# Substitutions in a minibinder against a PadR-family domain

A phenylalanine on one of the target's helices offers its ring to the binder, with a tyrosine one turn away and charged side chains around them. The target is a transcription regulator PadR N-terminal domain-containing protein from the Bacteroidota/Chlorobiota group, and the binder is a helical protein of 65 residues. Every structure and outcome here is computed, and none rests on a binding measurement.

Target sequence: MPLITRTEEIILTAIIILKGNAYGITIRDYIKKVTGEEWSFANIYDPLNKLTQKEYVRKIEGEPTPERGGRRKILYEITKDGMLALKEIQEVNKTILFDLQNTAFGKL

Starting binder sequence: QSITFKEIMKAVEDYIKNPETFEELKKIMKKADPGLKKRVEDIVKEILLDYGYSEEVIEELLKDQ

The predicted pose of the binder on its target:
Amino acid sequence: MPLITRTEEIILTAIIILKGNAYGITIRDYIKKVTGEEWSFANIYDPLNKLTQKEYVRKIEGEPTPERGGRRKILYEITKDGMLALKEIQEVNKTILFDLQNTAFGKL
Amino acid sequence: QSITFKEIMKAVEDYIKNPETFEELKKIMKKADPGLKKRVEDIVKEILLDYGYSEEVIEELLKDQ
């Protein structure tokens, strides 16, 4: 039962939030918005490739646009298996937060 | 000697920030391991198209690979 990594969790979350407008640029922009950190292309595309290989995301071709000379954008979409993997790590996160709440750290 | 995926992605970022590094990116792309090469070329093309580069630039980058 390998859990997804922290990086994969953040990428899957970005894909859900972006609602069918998820590609490298918008994913990086979302991550910068929530973390304050501009991720490298390696930190974006390596986990996207791994998630695609696991079939947790899939690539789809978006609508052609005049700005790109009629070329289609590659968009990322979360799969049902990706949703289940994200739910699994979220249950782990909930357990960790529950265990922390009555410690000195949790009362900060 | 092999060039890693991380090193290639850094070179693409550098090229986008400073187009004068195109020849350096091209040199780095030639050093990619054959097993990595197909995946890397697809990803590099995806990135450059997203940033508005022409297919002519992408073809020049990837020729002789």
């Amino acid at each position: 039962m390998p859990l997804i990594t922290r990086t994969e969790e953040i990428i899957l979350t970005a894909i859900i939030i972006l609602k069918g407008n998820a590609y490298g640029i918008t994913i990086r922009d979302y991550i910068k918005k929530v973390t304050g950190e501009e991720w490298s292309f390696a930190n974006i595309y390596d986990p996207l490739n791994k998630l695609t290989q696991k079939e947790y995301v899939r690539k789809i071709e978006g609508e052609p646009t005049p700005e790109r000379g009629g070329r289609r954008k590659i968009l990322y979409e979360i799969t049902k298996d990706g949703m289940l993997a994200l739910k699994e790590i979220q249950e782990v996160n909930k357990t960790i937060l529950f265990d922390l709440q009555n410690t000195a750290f949790g009362k900060l | 000697q092999s060039i890693t995926f991380k090193e290639i992605m850094k070179a693409v970022e550098d090229y986008i920030k400073n187009p004068e590094t195109f020849e350096e990116l091209k040199k780095i792309m030639k050093k990619a391991d054959p097993g990595l090469k197909k995946r890397v070329e697809d990803i590099v093309k995806e990135i450059l198209l997203d940033y508005g580069y022409s297919e002519e630039v992408i073809e020049e980058l990837l020729k002789d690979q």

At the start, binder helix 1 meets target F41 through M9, V12, E13 and I16, while F5 lies against target Y45 and D46. From binder helix 3, I47 and Y51 also touch F41, and E46, L49 and D50 reach toward the target's strands and loops. Each step is compared with the parent sequence, meaning the best design so far, and all substitutions are in the binder.

## Step 1: E13R/D50S

E13R/D50S is predicted to impair binding severely, leaving no reliable bound structure. In the parent sequence, E13 contacts target S40 and hydrogen-bonds to the F41 backbone, while D50 rests against target Y23 and I25 and forms a salt bridge with R68. Removing both carboxylates may be costly near the target's arginines, but the two effects cannot be separated.

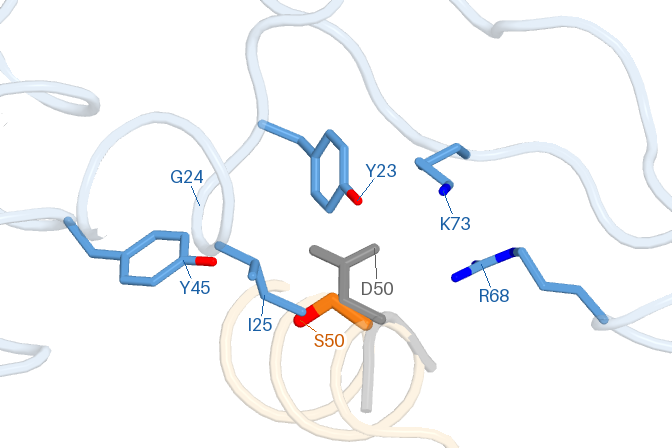
D50S laid onto the earlier design's pose near target Y23, I25, Y45 and R68, with the old side chain gray, the new one orange and target residues blue. Each close-up shows one of several predicted models, with close polar atoms joined by dashes; the text goes by what most predictions agree on, which may be fewer bonds.

## Step 2: E13F

For E13F alone, the predicted effect is strongly negative. Again the binder cannot be placed with confidence. Although target F41 is aromatic, a phenylalanine side chain cannot reproduce the glutamate's hydrogen bond to its backbone, which suggests that this position needs more than hydrophobic contact.

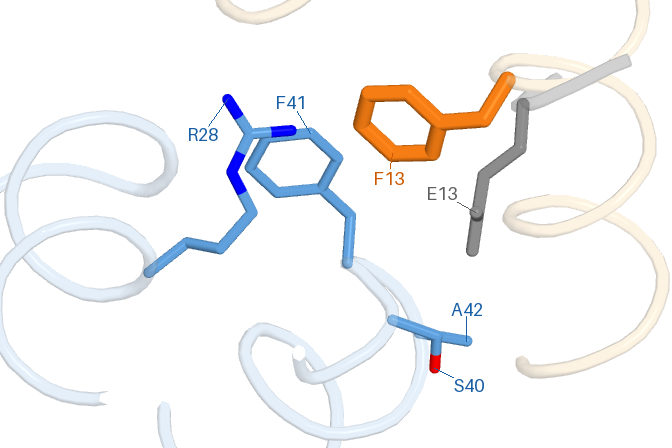
E13F with target R28, S40, F41 and A42.

## Step 3: Y53K

Y53K is predicted to improve binding. Tyrosine and lysine alike only graze target R71 from a binder loop. Elsewhere, binder F5 trades target Y45 for A42, I43 gains target N49 and E46 gains Y45, while K6 loses A42 and M9 loses F41. The local contacts do not explain the gain, which may come from this resettling. Y53K enters the parent sequence.

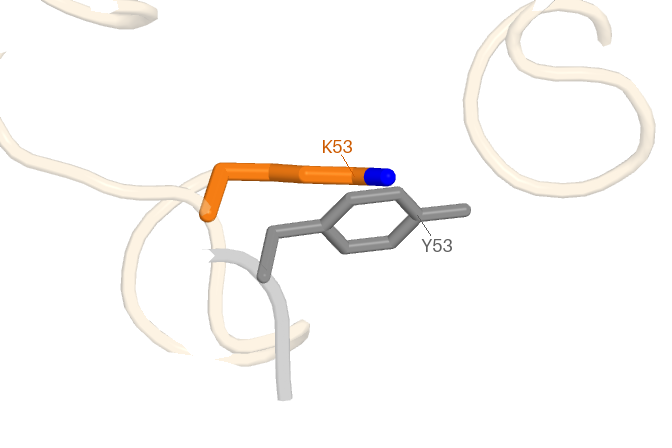
Y53K, with no target residue near enough to be drawn.

## Step 4: E13D/D50L

With E13D/D50L, predicted binding is sharply reduced, and no dependable complex emerges. In the current parent sequence, E13 forms a salt bridge with target R28, and D50 hydrogen-bonds to target Y45 and the G24 backbone. Aspartate may be too short to reach R28, and leucine cannot make the side-chain hydrogen bonds of D50. Either could be responsible.

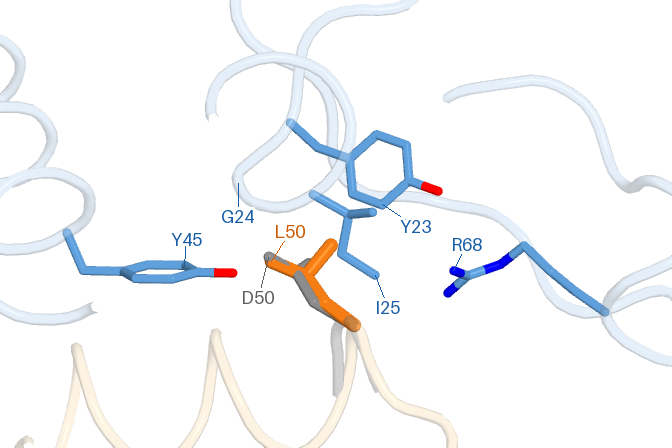
D50L laid onto the earlier design's pose, with target Y23, G24, I25, Y45 and R68.

## Step 5: Y51F/K53R

Y51F/K53R leaves predicted binding essentially unchanged. F51, in binder helix 3, meets target I25 and F41 as the tyrosine does, so the hydroxyl appears dispensable. R53 makes no lasting target contact, and binder D50 moves against target Y45. The parent sequence stays as it is.

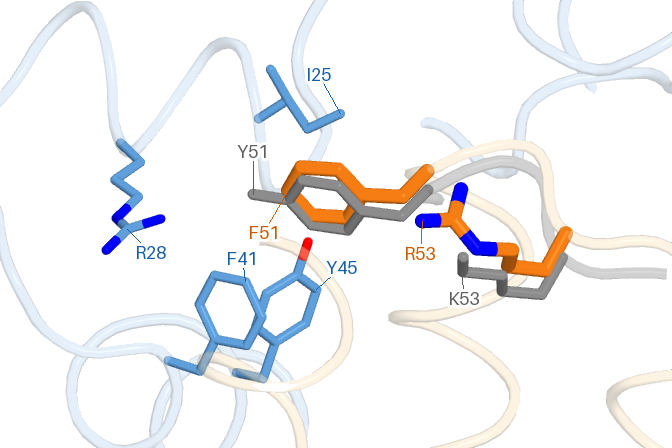
Y51F/K53R with target I25, R28, F41 and Y45.

## Step 6: M9S/E13Q

M9S/E13Q is predicted to weaken binding. S9 keeps the methionine's contact with target A42 and adds hydrogen bonds to the backbone of F41 and A42. Q13 still touches F41, but the salt bridge to target R28 becomes a neutral hydrogen bond. Binder R39 also gains a hydrogen bond to target N49. The new bonds seemingly fail to make up for the lost charge, the lost methionine bulk, or both.

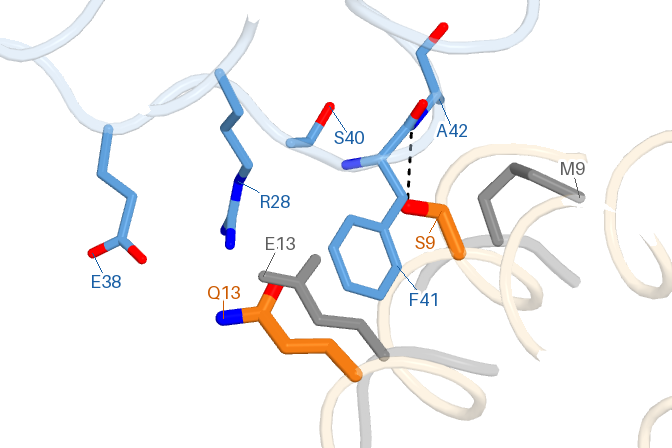
M9S/E13Q with target R28, E38, S40, F41 and A42.

## Step 7: S2P/K6N

S2P/K6N is predicted to be advantageous. Position 2, in the binder's opening loop, has no persistent target contact as either residue. N6 brushes target A42, which K6 no longer reaches, and binder D50 settles against target Y45. These small shifts hardly explain the result, though proline might stiffen the segment leading into helix 1. Both substitutions are carried forward.

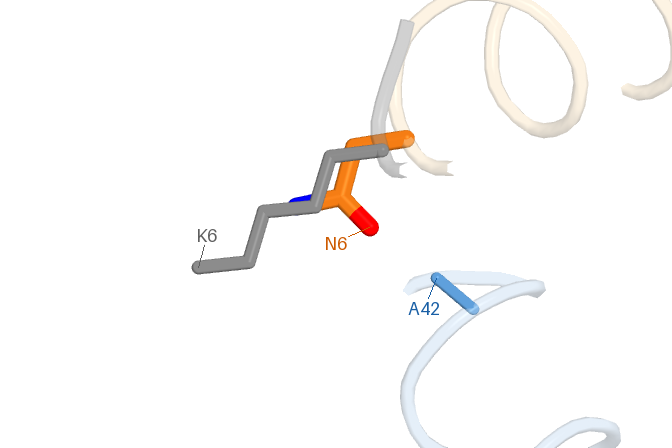
K6N with target A42.

## Step 8: F5R/Y51V

The predicted effect of F5R/Y51V is strongly negative, and the binder has no well-defined placement. In the parent sequence, F5 covers target A42 and D46, and Y51 covers target I25 and F41. Arginine could in principle pair with D46 but lacks the nonpolar ring, and valine is probably too small to fill the tyrosine's space. Neither is tested alone.

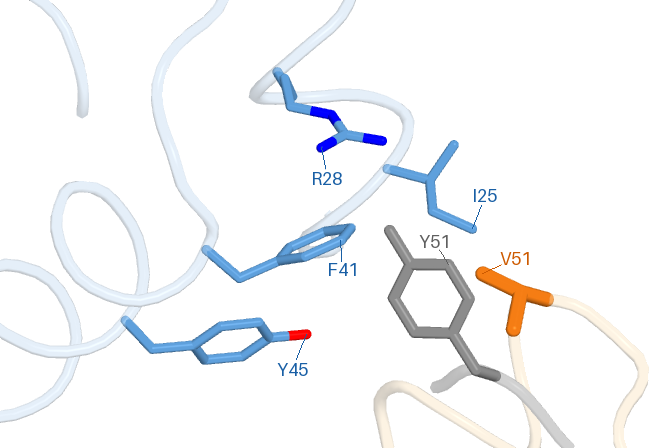
Y51V with target I25, R28, F41 and Y45.

## Step 9: E46V/L49I

E46V/L49I is predicted to strengthen binding. Valine gives up the glutamate's salt bridge to target K59 and hydrogen bond to Y76, keeping contact with Y45 and adding I74. Where L49 only skims target R68, R71 and I74, I49 lies along R72, K73 and I74.

Binder D50 now hydrogen-bonds to the target I74 backbone and, through its own backbone, to K73, though it no longer packs against Y45. Binder I43 gains target D46. Together, the branched nonpolar side chains seem to seat helix 3 more snugly against the target's strand, and both join the parent sequence.

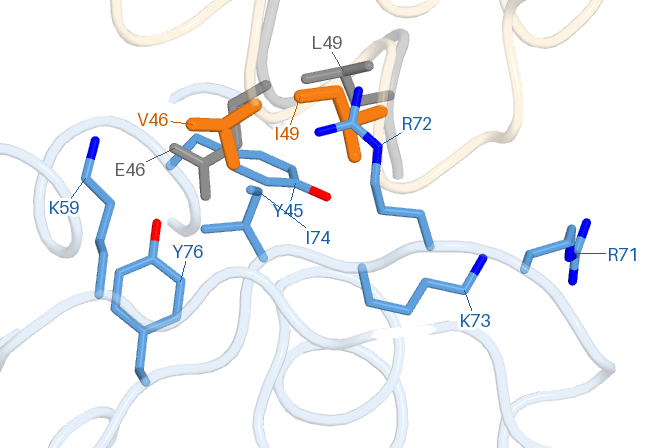
E46V/L49I with target Y45, K59, R72, K73, I74 and Y76.

## Step 10: R39H

R39H is predicted to be tolerated, with no clear gain. In binder helix 3, R39 forms a salt bridge with target D46 but sits near the like charge of target K50. Histidine instead hydrogen-bonds to target D46 and N49. Losing an attraction and a repulsion together may roughly balance, and the parent sequence keeps R39.

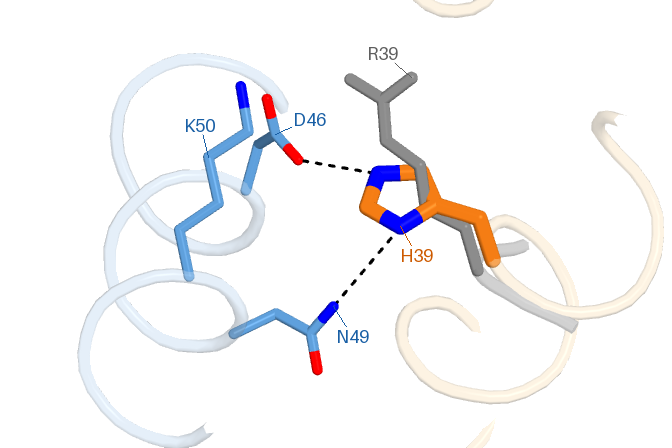
R39H with target D46, N49 and K50.

## Step 11: V12N/V46F

V12N/V46F is predicted to be highly damaging. V12 sits firmly against target F41, whereas the polar N12 hardly reaches it. F46 keeps target I74 but trades Y45 for K59, and binder D50 loses its hydrogen bonds to target K73 and I74. Poorer cover of F41 and crowding by the larger ring are both plausible causes.

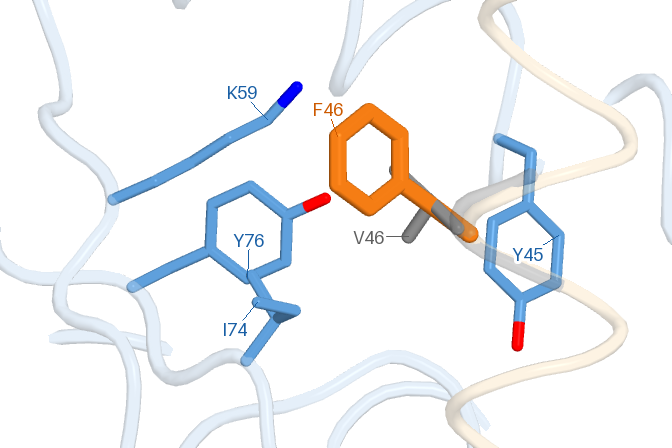
V46F with target Y45, K59, I74 and Y76.

## Step 12: N6E

With N6E, predicted binding is about the same. Both side chains make only glancing contact with target A42, so the added charge probably has little to act on at this edge. N6 is retained.

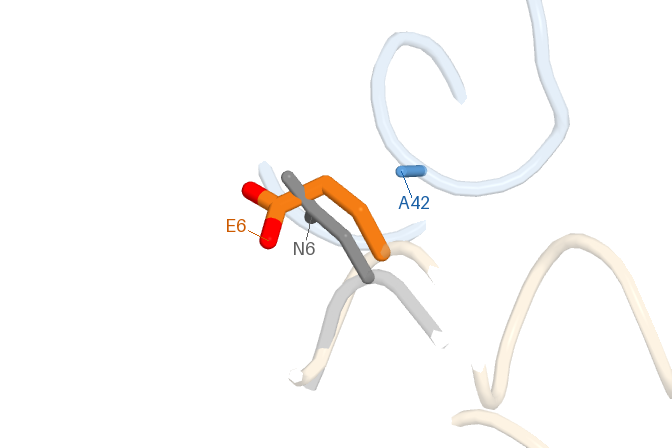
N6E with target A42.

## Step 13: M29F

M29F has a neutral predicted effect. Neither residue engages the target consistently from binder helix 2. Binder I43 loses contact with target D46 at no evident cost, and the parent sequence keeps M29.

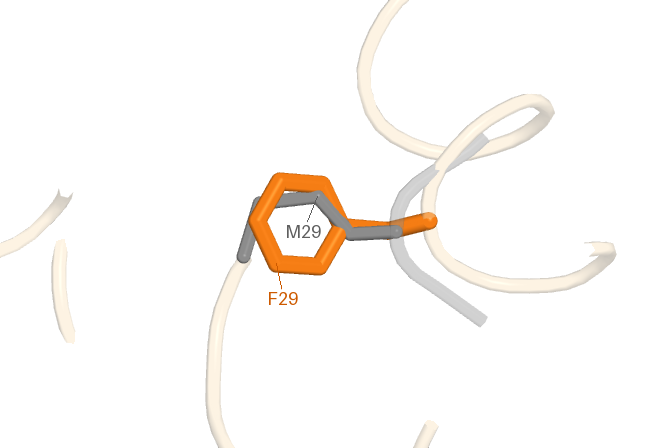
M29F, with no target residue within drawing range.

## Step 14: I49Q

Predicted binding is effectively unchanged by I49Q. The isoleucine's contacts with target R72, K73 and I74 give way to a hydrogen bond from the binder backbone to target R68. Binder V46 loses I74, and D50 loses its bonds to K73 and I74 while packing against Y45 again. These strand contacts therefore look replaceable, and their loss alone is unlikely to explain step 11. I49 stays.

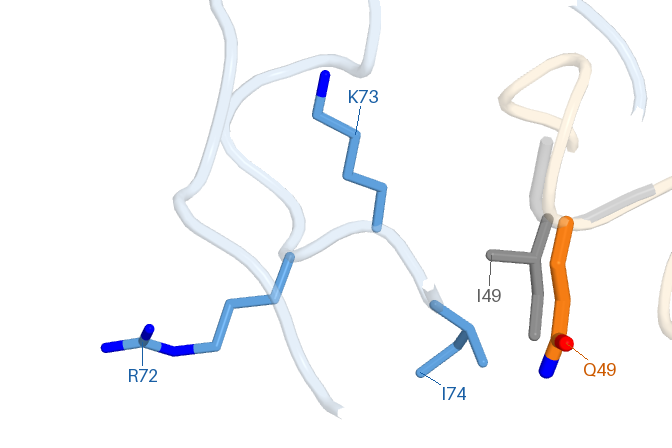
I49Q with target R72, K73 and I74.

## Step 15: F5K/E13W

F5K/E13W is predicted to weaken binding greatly. K5 replaces the ring's contacts with a salt bridge to target D46, while binder R39 loses its own bridge to that residue. W13 lies against target R28 and F41 but cannot form the glutamate's salt bridge. Further along, binder I49 leaves target I74, and the backbone at I49 and D50 bonds to target R68. The result echoes E13F, although F5K may share the cost.

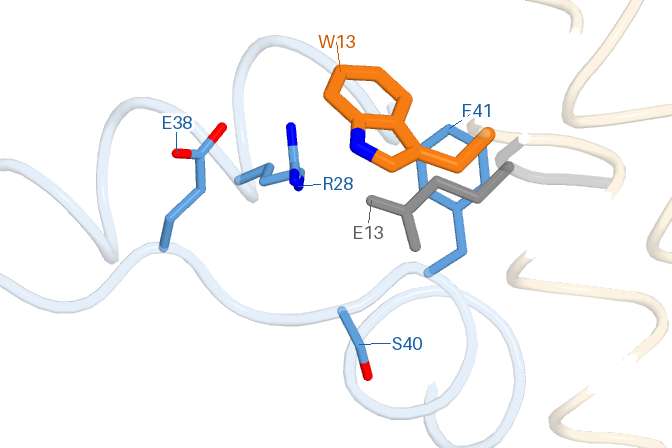
E13W with target R28, E38, S40 and F41.

## Step 16: I43A

I43A is predicted to be tolerated, without improvement. In binder helix 3, isoleucine contacts target Y45, D46 and N49, while alanine only brushes Y45 and N49. The backbone of binder D42 gains a hydrogen bond to target N49, D50 loses target Y23, and E13 comes near the like charge of target E38. Bulk at position 43 appears nonessential, but the parent sequence keeps I43.

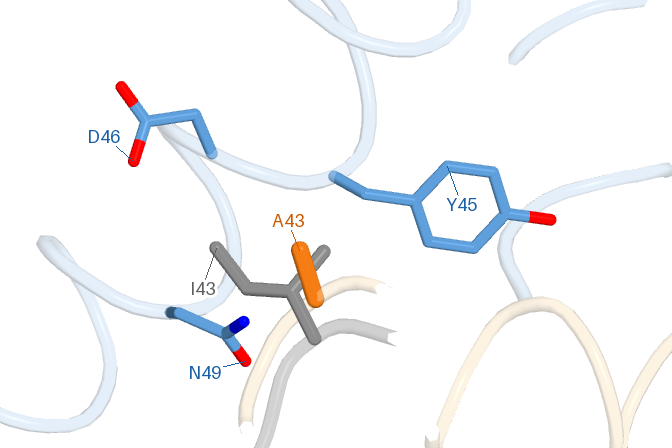
I43A with target Y45, D46 and N49.

## The final design

The best design is the one from step 9, carrying S2P/K6N/E46V/L49I/Y53K. Its predicted binding is greatly improved over the start, and its interface is modelled with confidence.

Final binder sequence: QPITFNEIMKAVEDYIKNPETFEELKKIMKKADPGLKKRVEDIVKVILIDYGKSEEVIEELLKDQ

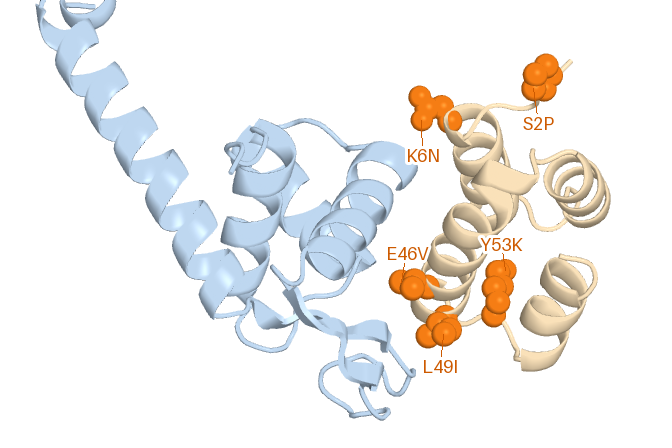
The whole final complex, with the target pale blue, the binder pale orange and side chains that differ from the start as orange spheres.

## What the target wants from a binder

The predictions favor nonpolar cover for target F41, supplied by binder V12, I16, I47 and Y51, with phenylalanine also acceptable at 51. Binder F5 and M9 extend this surface over target A42. Along helix 3, they favor the compact V46 against target Y45 and I74, introduced together with I49, although glutamine also serves at 49.

Among polar residues, the predictions favor binder E13, paired with target R28, and D50, hydrogen-bonded to target Y45 and nearby backbone. Every variant that replaces E13 fares worse, though only E13F isolates the position; the evidence for D50 comes from paired substitutions. Binder positions 6, 29, 39 and 43 allow some variation.

The clearest thing to avoid is an aromatic residue at binder position 13. Paired substitutions also caution against a basic residue at 5, a polar one at 9 or 12, a large ring at 46, loss of the carboxylate at 50 and a small side chain at 51.